# Substitutions in an antibody Fv against a Shewanella ABM domain-containing protein

The target is an ABM domain-containing protein from Shewanella: MGQLWINAGLVTEAGLDTDEVRLALHTLAASTVKEAGCIKFEVLQHQDNPSRFTLWEHWVSSDALSAHFEAEHTLAYLARNLTKVTYIENLTMVTNEEK

The starting Fv, numbered sequentially along each chain: VH: QVQLQESGPGLVAPSQSLSITCTVSGFSLTDYQVNWVRQPPGKGLEWLGMIYSSGSTRYNSALKSRLSISKDNSKSQVFLKMNSLHTDDTARYYCARMWIMPFDYWGQGTTVTVSS VL: DIVLTQSPASLSASVGETVTITCRASGNVYQLLAWYQQKQGKSPQLLVYYANNLADGVPSRFSGSGSGTQYSLKINSLQPDDFGSYYCQHLAKPRTFGGGTKLEIK

The two are predicted to dock like this:
């Protein structure tokens, strides 16, 4: 089973209060970390542009991430239209081992 | 480089079963879900079903009773079986890799004609 | 089950024009919507995911937008290579496609 490392960028939709977005993302993260397949789900705000957020995620499998997008807390967040995704990247941990 | 390639029978008689193999390379079936889609000649795309990295499956509800999806992770193969074929099952059949949610890589498709 | 209705079913436009294709969902799809391009005789190719993100290698003259039940794909400065069919897709359960829009270049 291949674990999944995700880095995602979010940007606040135009005209919205970034403090409201930060609070909503904090609530999303608090719920997400309780998902059985979630190893890590962290939300970071960019210091030089507070309207931008970076998600740092670690999942037990791609199936776990699919389940996250069907979870009620995720859909509740998405329904508010607070942010748009600017990128999502699947990553591999860098190690000293040969590939 | 990610690749998917479908291989099927070409011509099949009505009432018989269809078996198509999707062979993948450049990624592992333990890491990604795979979806099946078909397209009748001159018509649109129809989602058939999928197999999760775990091996769990989901099917288009209209076709569920006739479909079976399975895989062999060690051979990098995903299998589609459809029973009780009709002539309107004539279509080009695709497999596609799902990355998170969208289908980012598609096979070339294989045409299956159901005809007596 | 979510039904996706695309409009128009077909359209013709000249090179250099701007066109917009729409996709209406029978219920909220939460911006979990993709657009695919299919050229004649070829497999579909991902253009847009999550309503407004361009897939790698897609020219910036393509753009997606929308929320809730209403979504659009816009093609600015239409090129000869853009003709073909366009499909929207709901990315969650059920994973259904719209009926397609055939774009013909005059």
């Amino acid at each position: 089973m291949g674990q999944l490392w995700i880095n995602a960028g979010l940007v606040t939709e135009a005209g919205l209060d970034t403090d409201e977005v930060r609070l909503a993302l904090h609530t999303l993260a608090a719920s997400t970390v309780k998902e059985a397949g979630c190893i890590k789900f962290e939300v970071l705000q960019h210091q030089d542009n507070p309207s931008r957020f970076t998600l740092w995620e670690h999942w037990v499998s791609s199936d776990a991430l699919s389940a996250h997008f069907e979870a009620e807390h995720t859909l509740a967040y998405l329904a508010r239209n607070l942010t748009k995704v600017t990128y999502i990247e699947n990553l591999t941990m860098v190690t000293n081992e040969e590939k | 480089q990610v690749q998917l390639q479908e291989s099927g029978p070409g011509l099949v008689a009505p009432s018989q079963s269809l078996s198509i193999t999707c062979t993948v390379s450049g990624f592992s079936l333990t890491d990604y879900q795979v979806n099946w889609v078909r397209q009748p000649p001159g018509k649109g795309l129809e989602w058939l079903g999928m197999i999760y990295s775990s091996g769990s499956t989901r099917y288009n509800s209209a076709l569920k009773s006739r479909l079976s999806i399975s895989k062999d992770n060690s051979k990098s193969q995903v299998f589609l079986k459809m029973n009780s074929l009709h002539t309107d099952d004539t279509a080009r059949y695709y497999c596609a890799r799902m990355w998170i949610m969208p289908f980012d890589y598609w096979g070339q498709g294989t045409t299956v004609t159901v005809s007596s | 089950d979510i039904v996706l209705t695309q409009s128009p079913a077909s359209l013709s436009a000249s090179v250099g024009e701007t066109v917009t294709i729409t996709c209406r969902a029978s219920g909220n799809v939460y911006q979990l919507l993709a657009w695919y391009q299919q050229k004649q005789g070829k497999s579909p190719q991902l253009l847009v995911y999550y309503a407004n993100n361009l897939a790698d290698g897609v020219p910036s003259r393509f753009s997606g937008s929308g929320s809730g039940t209403q979504y659009s794909l816009k093609i600015n400065s239409l090129q000869p290579d853009d003709f073909g069919s366009y499909y929207c897709q709901h990315l969650a359960k059920p994973r259904t496609f719209g009926g397609g829009t055939k774009l013909e270049i005059k």

None of these antibodies has been made or assayed; structures and binding effects alike are predictions.

## Heavy tryptophan 99 to valine, light leucine 32 to glutamate, light tyrosine 49 to arginine

Heavy Trp99 (CDR-H3) rests on target Ile88 and Asn90, and light Leu32 (CDR-L1) on target Phe69 and Leu78. Light Tyr49 (framework) grazes Ile88. Do these substitutions change the binder's hold?

Yes, its predicted hold is far weaker, and no reliable pose emerges. Lost bulk and charges beside hydrophobic surface are plausible causes.

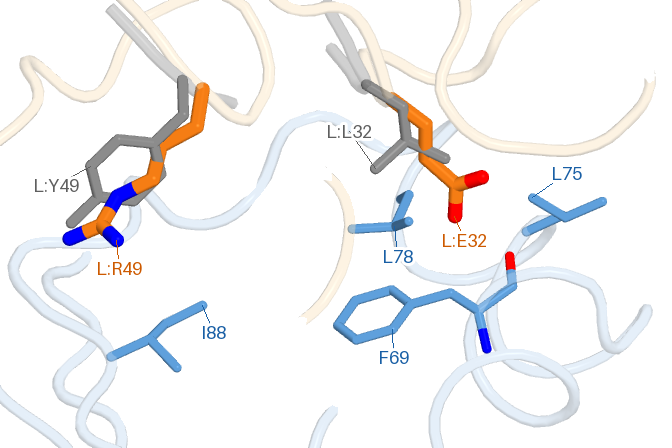
Light leucine 32 to glutamate and tyrosine 49 to arginine near target Phe69, Leu78 and Ile88, with old side chains gray, new orange and target blue. These views use one predicted model apiece and draw its polar contacts as dashes; the discussion ignores those that don't recur across predictions.

## Heavy serine 53 to threonine

Heavy Ser53 (CDR-H2) hydrogen-bonds to target Asp63 through backbone and side chain. Is threonine affinity-enhancing, affinity-reducing or neutral?

Affinity-enhancing, by prediction, and this design becomes the running best. Threonine keeps both bonds and also packs against Asp63, probably through its extra methyl group. Elsewhere, heavy Ile100 gains target Ile6, while heavy Trp99 leaves target Asn90.

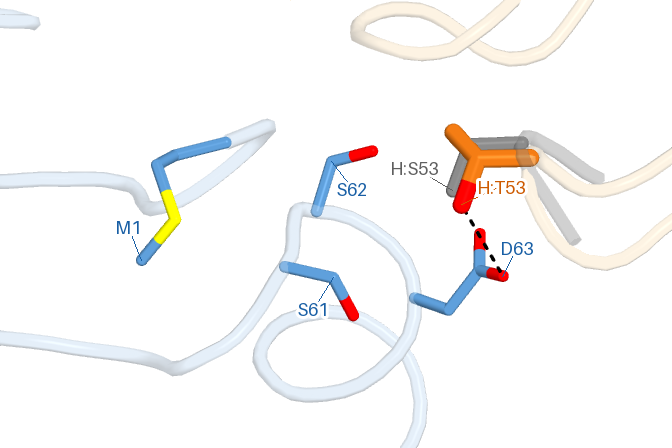
Heavy serine 53 to threonine beside target Ser62 and Asp63.

## Heavy threonine 30 to serine, light tyrosines 49 and 50 to tryptophan

Heavy Thr30 (CDR-H1) grazes target Gly2, light Tyr49 brushes target Ile88, and light Tyr50 (CDR-L2) lies against target Val85 and Ile88. Would this design bind weaker or stronger?

Probably neither; predicted binding is roughly equal. The tryptophans reach more surface, including target Tyr87 and Phe69, but heavy Ile100 and light Leu32 lose packing, perhaps cancelling the gain.

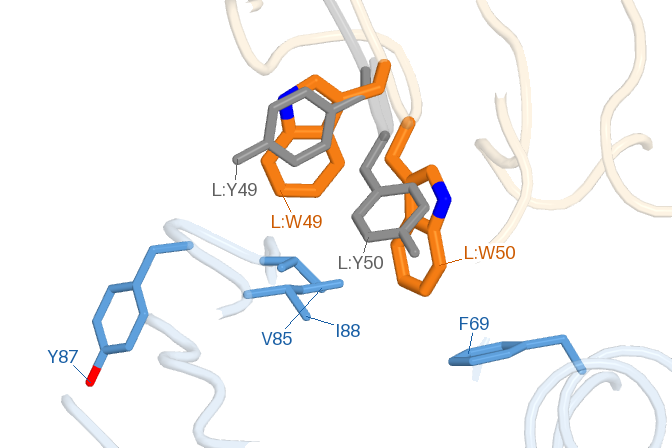
Light tyrosines 49 and 50 to tryptophan near target Phe69, Val85, Tyr87 and Ile88.

## Light tyrosine 30 to tryptophan, tyrosine 49 to serine, asparagine 52 to leucine

Light Tyr30 (CDR-L1) covers the target's helical Leu75, Leu78 and Ala79. Light Tyr49 skims target Ile88, and light Asn52 (CDR-L2) target Lys84 and Val85. Does the binder hold on differently?

Yes, it is predicted to lose much of its hold. Tryptophan keeps the helix contacts and leucine meets Lys84, but serine has no stable partner. Light Tyr50 also leaves Val85, and heavy Arg58 loses its salt bridge to target Glu70, which may outweigh gains elsewhere.

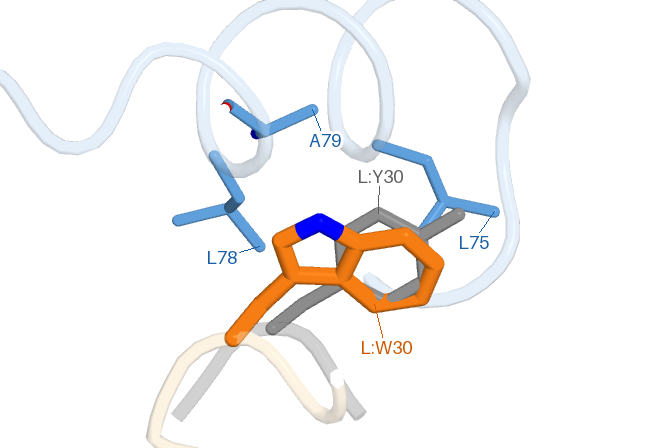
Light tyrosine 30 to tryptophan against target Leu75, Leu78 and Ala79.

## Heavy tyrosine 52 to glycine, heavy threonine 53 to valine, light asparagine 52 to aspartate

Heavy Tyr52 and Thr53 both engage target Asp63, while light Asn52 skims target Lys84 and Val85. Do the substitutions enhance, reduce or preserve affinity?

They greatly reduce predicted affinity. Aspartate forms a salt bridge with Lys84, but losing the tyrosine ring and threonine hydroxyl at Asp63 probably costs more.

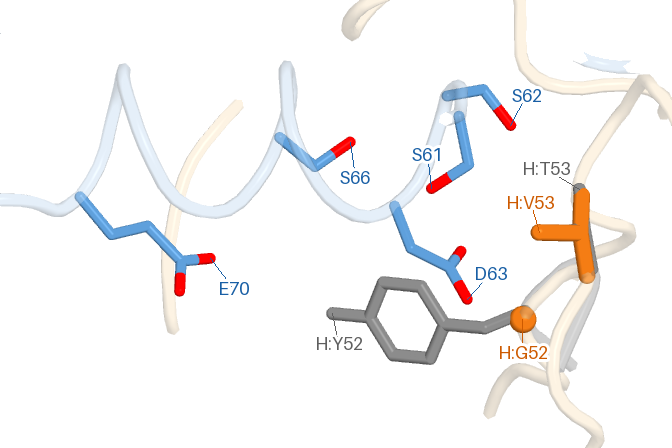
Heavy tyrosine 52 to glycine and threonine 53 to valine around target Asp63.

## Heavy isoleucine 100 to phenylalanine, heavy proline 102 to alanine, light glutamine 31 to arginine

In CDR-H3, heavy Ile100 nestles among target Ile6, Leu65 and Ile88, while heavy Pro102 makes no lasting contact. Light Gln31 (CDR-L1) brushes target Glu13, Asn81 and Thr83. Would binding weaken or strengthen?

Neither is expected. Arginine pairs with Glu13 and bonds to Thr83's backbone, while phenylalanine loses Ile6. The effects may be small or offsetting.

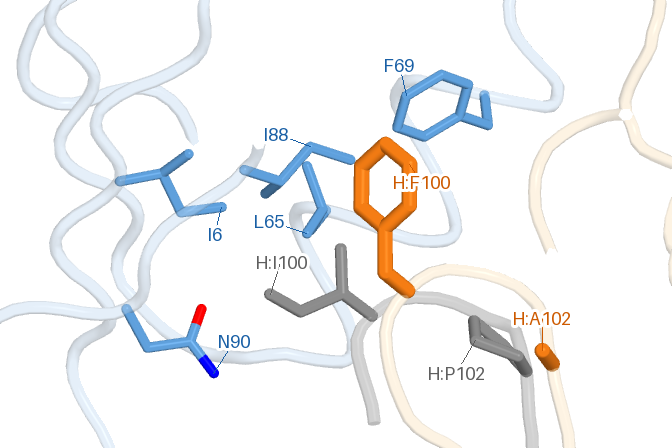
Heavy isoleucine 100 to phenylalanine and proline 102 to alanine near target Ile6, Leu65 and Ile88.

## Light glutamine 31 to lysine

Light Gln31 sits just within reach of target Glu13, Asn81 and Thr83. Does lysine change the hold?

Not really; the modelled hold is about the same. Lysine gains a salt bridge to Glu13 and a bond to Thr83's backbone, which perhaps only repay the cost of shedding water.

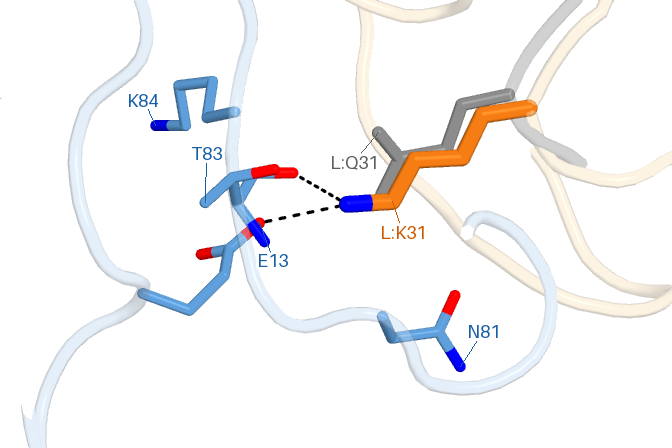
Light glutamine 31 to lysine near target Glu13 and Thr83.

## Heavy glutamine 33 to lysine, heavy isoleucine 100 to tryptophan, light asparagine 53 to tryptophan

Heavy Gln33 (CDR-H1) hydrogen-bonds to target Ser62, Asp63 and Ser66. Heavy Ile100 meets target Ile6, Leu65 and Ile88, and light Asn53 (CDR-L2) bonds to target Val85's backbone. How would you categorise this design?

Strongly affinity-reducing, by prediction. Lysine pairs with Asp63, heavy Trp100 trades Ile6 for target Phe69, and light Trp53 exchanges its bond for packing on target Thr86 and Tyr87. These contacts do not readily explain so large a loss.

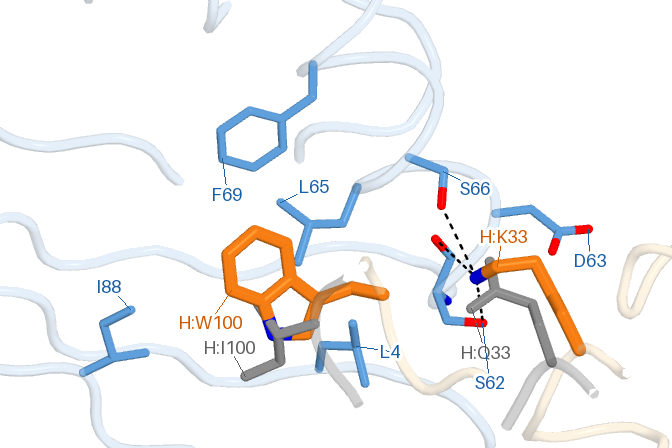
Heavy glutamine 33 to lysine and isoleucine 100 to tryptophan near target Asp63, Leu65 and Phe69.

## Heavy tyrosine 52 to phenylalanine, serine 54 to threonine, isoleucine 100 to aspartate

Heavy Tyr52 and the backbone of heavy Ser54 contact target Asp63, and heavy Ile100 occupies its hydrophobic patch. Would binding be weaker or stronger?

Far weaker, the prediction says, with no dependable pose. Burying aspartate's charge is the likeliest cause, though it is not tested alone.

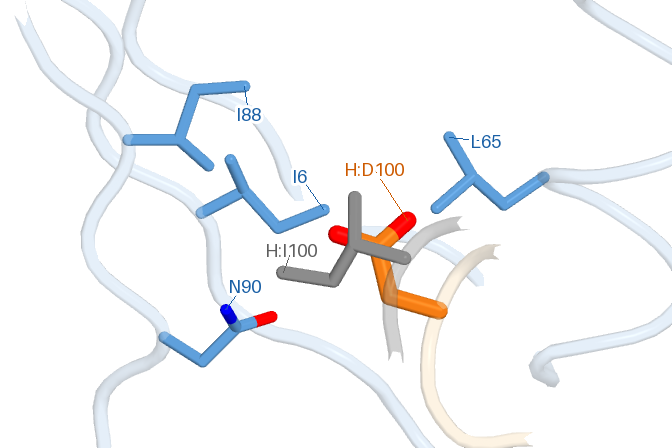
Heavy isoleucine 100 to aspartate near target Ile6, Leu65 and Ile88.

## Light asparagine 53 to serine

Light Asn53 hydrogen-bonds to the backbone of Val85, in a target strand. Does serine hold on any differently?

Not by prediction. Serine makes the same bond, so its hydroxyl apparently stands in for the amide.

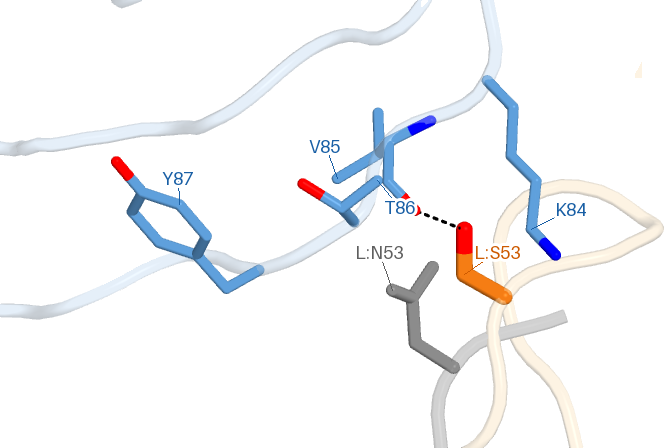
Light asparagine 53 to serine beside target Val85.

## Heavy threonine 53 to leucine, light tyrosines 30 and 50 to phenylalanine

Heavy Thr53 bonds to target Asp63. Light Tyr30 covers target Leu75, Leu78 and Ala79, and light Tyr50 target Val85 and Ile88. Is the combination enhancing, reducing or neutral?

It reduces computed affinity. Both phenylalanines keep the tyrosines' packing, but leucine loses the side-chain bond to Asp63, making it the leading suspect.

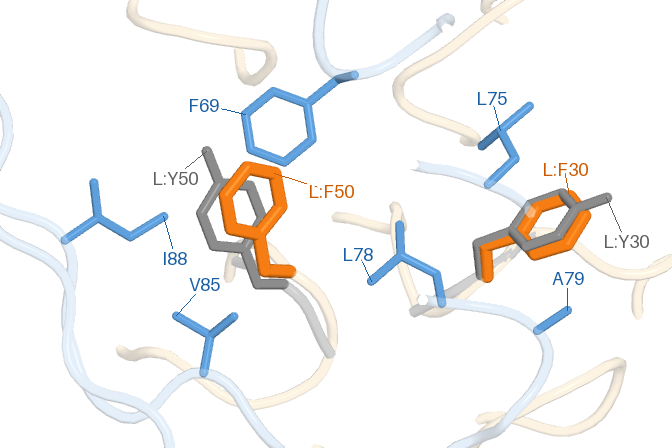
Light tyrosines 30 and 50 to phenylalanine near target Leu75, Leu78, Val85 and Ile88.

## Heavy aspartate 31 to threonine, heavy glutamine 33 to asparagine, light tyrosine 50 to serine

The backbone of heavy Asp31 (CDR-H1) bonds to target Ser62, heavy Gln33 to target Ser62, Asp63 and Ser66, and light Tyr50 rests on target Val85 and Ile88. Would this bind weaker or stronger?

Much weaker, by prediction, and the complex cannot be placed reliably. A shorter amide may miss its partners, and serine cannot replace a ring's packing.

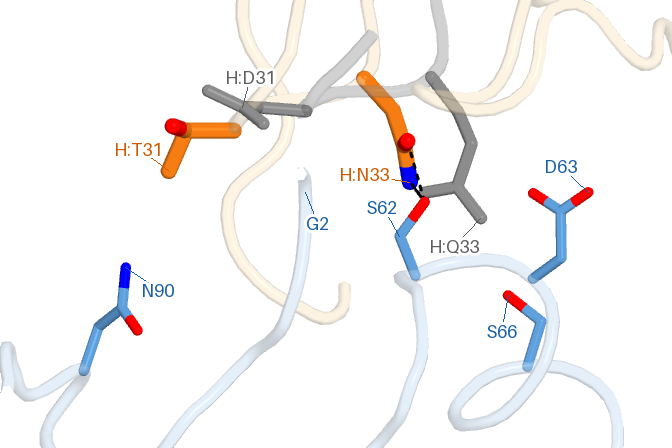
Heavy aspartate 31 to threonine and glutamine 33 to asparagine near target Ser62, Asp63 and Ser66.

## Heavy isoleucine 100 to alanine

Heavy Ile100 touches target Ile6, Leu65 and Ile88. Does alanine alter the hold?

Yes, the modelled hold loosens. Alanine merely grazes Leu65, probably leaving the patch underfilled, and heavy Arg58 loses its salt bridge to target Glu70.

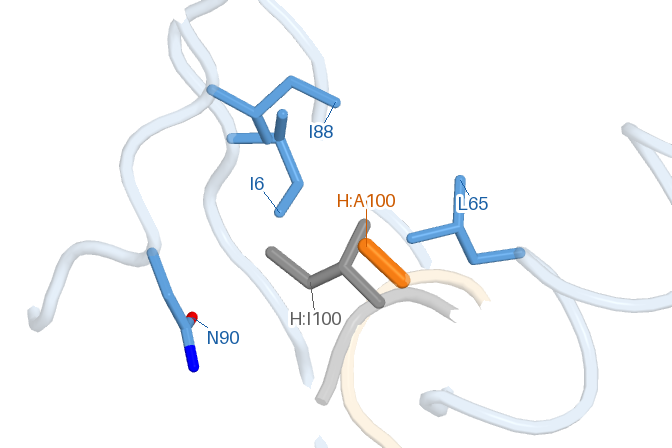
Heavy isoleucine 100 to alanine near target Ile6, Leu65 and Ile88.

## Heavy isoleucine 100 to leucine, light asparagine 53 to valine, light lysine 93 to glycine

Heavy Ile100 fills that same patch, light Asn53 bonds to target Val85, and light Lys93 (CDR-L3) forms a salt bridge with target Glu70. Is affinity enhanced, reduced or unchanged?

Predicted affinity is enhanced, and all three substitutions join the running best. Leucine packs against target Ile6 and Ile88, valine against Val85, and glycine's backbone bonds to Glu70. Heavy Trp99 and Met101 also gain packing, suggesting a closer fit, though no substitution can be credited alone.

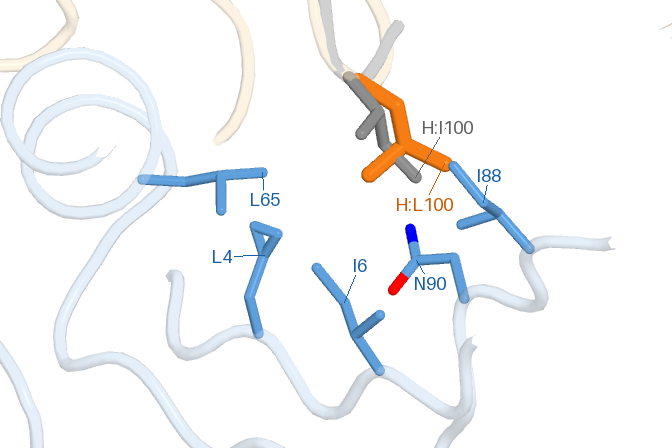
Heavy isoleucine 100 to leucine near target Ile6, Leu65 and Ile88.

## Heavy tyrosine 52 to lysine, heavy threonine 53 to asparagine, light asparagine 52 to glutamate

Heavy Tyr52 and Thr53 engage target Asp63, and light Asn52 now bonds to target Val85's backbone. Would this bind weaker or stronger than the running best?

Far weaker binding is expected. Lysine still touches Asp63, but asparagine lacks the side-chain bond to it, reaching target Ser62 instead. Glutamate trades Val85 for a salt bridge with target Lys84, and light Gly93 loses target Glu70. The lost bonds may together explain the decline.

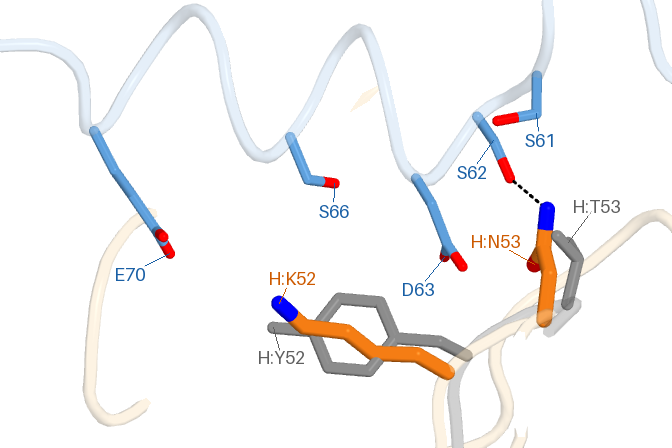
Heavy tyrosine 52 to lysine and threonine 53 to asparagine near target Ser62 and Asp63.

## What this target wants

The best design carries heavy Thr53 and Leu100 with light Val53 and Gly93, and is predicted to bind far better than the start: VH: QVQLQESGPGLVAPSQSLSITCTVSGFSLTDYQVNWVRQPPGKGLEWLGMIYTSGSTRYNSALKSRLSISKDNSKSQVFLKMNSLHTDDTARYYCARMWLMPFDYWGQGTTVTVSS VL: DIVLTQSPASLSASVGETVTITCRASGNVYQLLAWYQQKQGKSPQLLVYYANVLADGVPSRFSGSGSGTQYSLKINSLQPDDFGSYYCQHLAGPRTFGGGTKLEIK

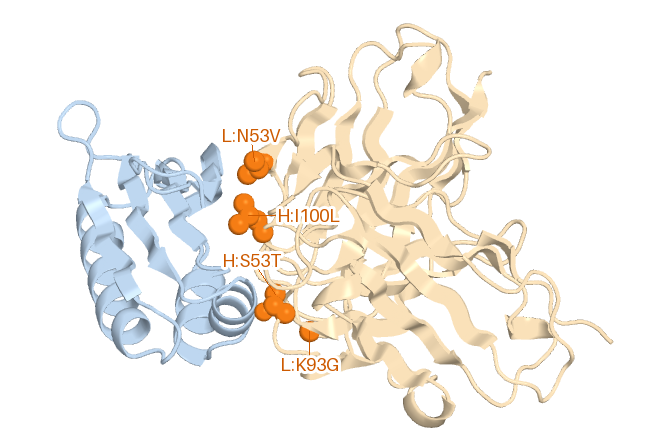
The final complex, target pale blue and binder pale orange, with substituted side chains as orange spheres.

The predictions favor a precise polar network around target Ser62, Asp63 and Ser66, built from heavy Gln33, Tyr52 and Thr53. Threonine, offering both hydroxyl and methyl, is the only gain isolated by a single substitution.

They also favor hydrophobic cover: a medium aliphatic side chain at heavy 100 against target Ile6 and Ile88, flanked by heavy Trp99 and Met101. Light Tyr30 and Leu32 cover the target's helical surface, and light Tyr50 and Val53 its strand.

The predictions argue against shrinking heavy 100 and, less certainly because the substitutions come in groups, against charging hydrophobic contacts or dropping the hydroxyl at heavy 53. Designs adding salt bridges to target Glu13 or Lys84 show no predicted gain.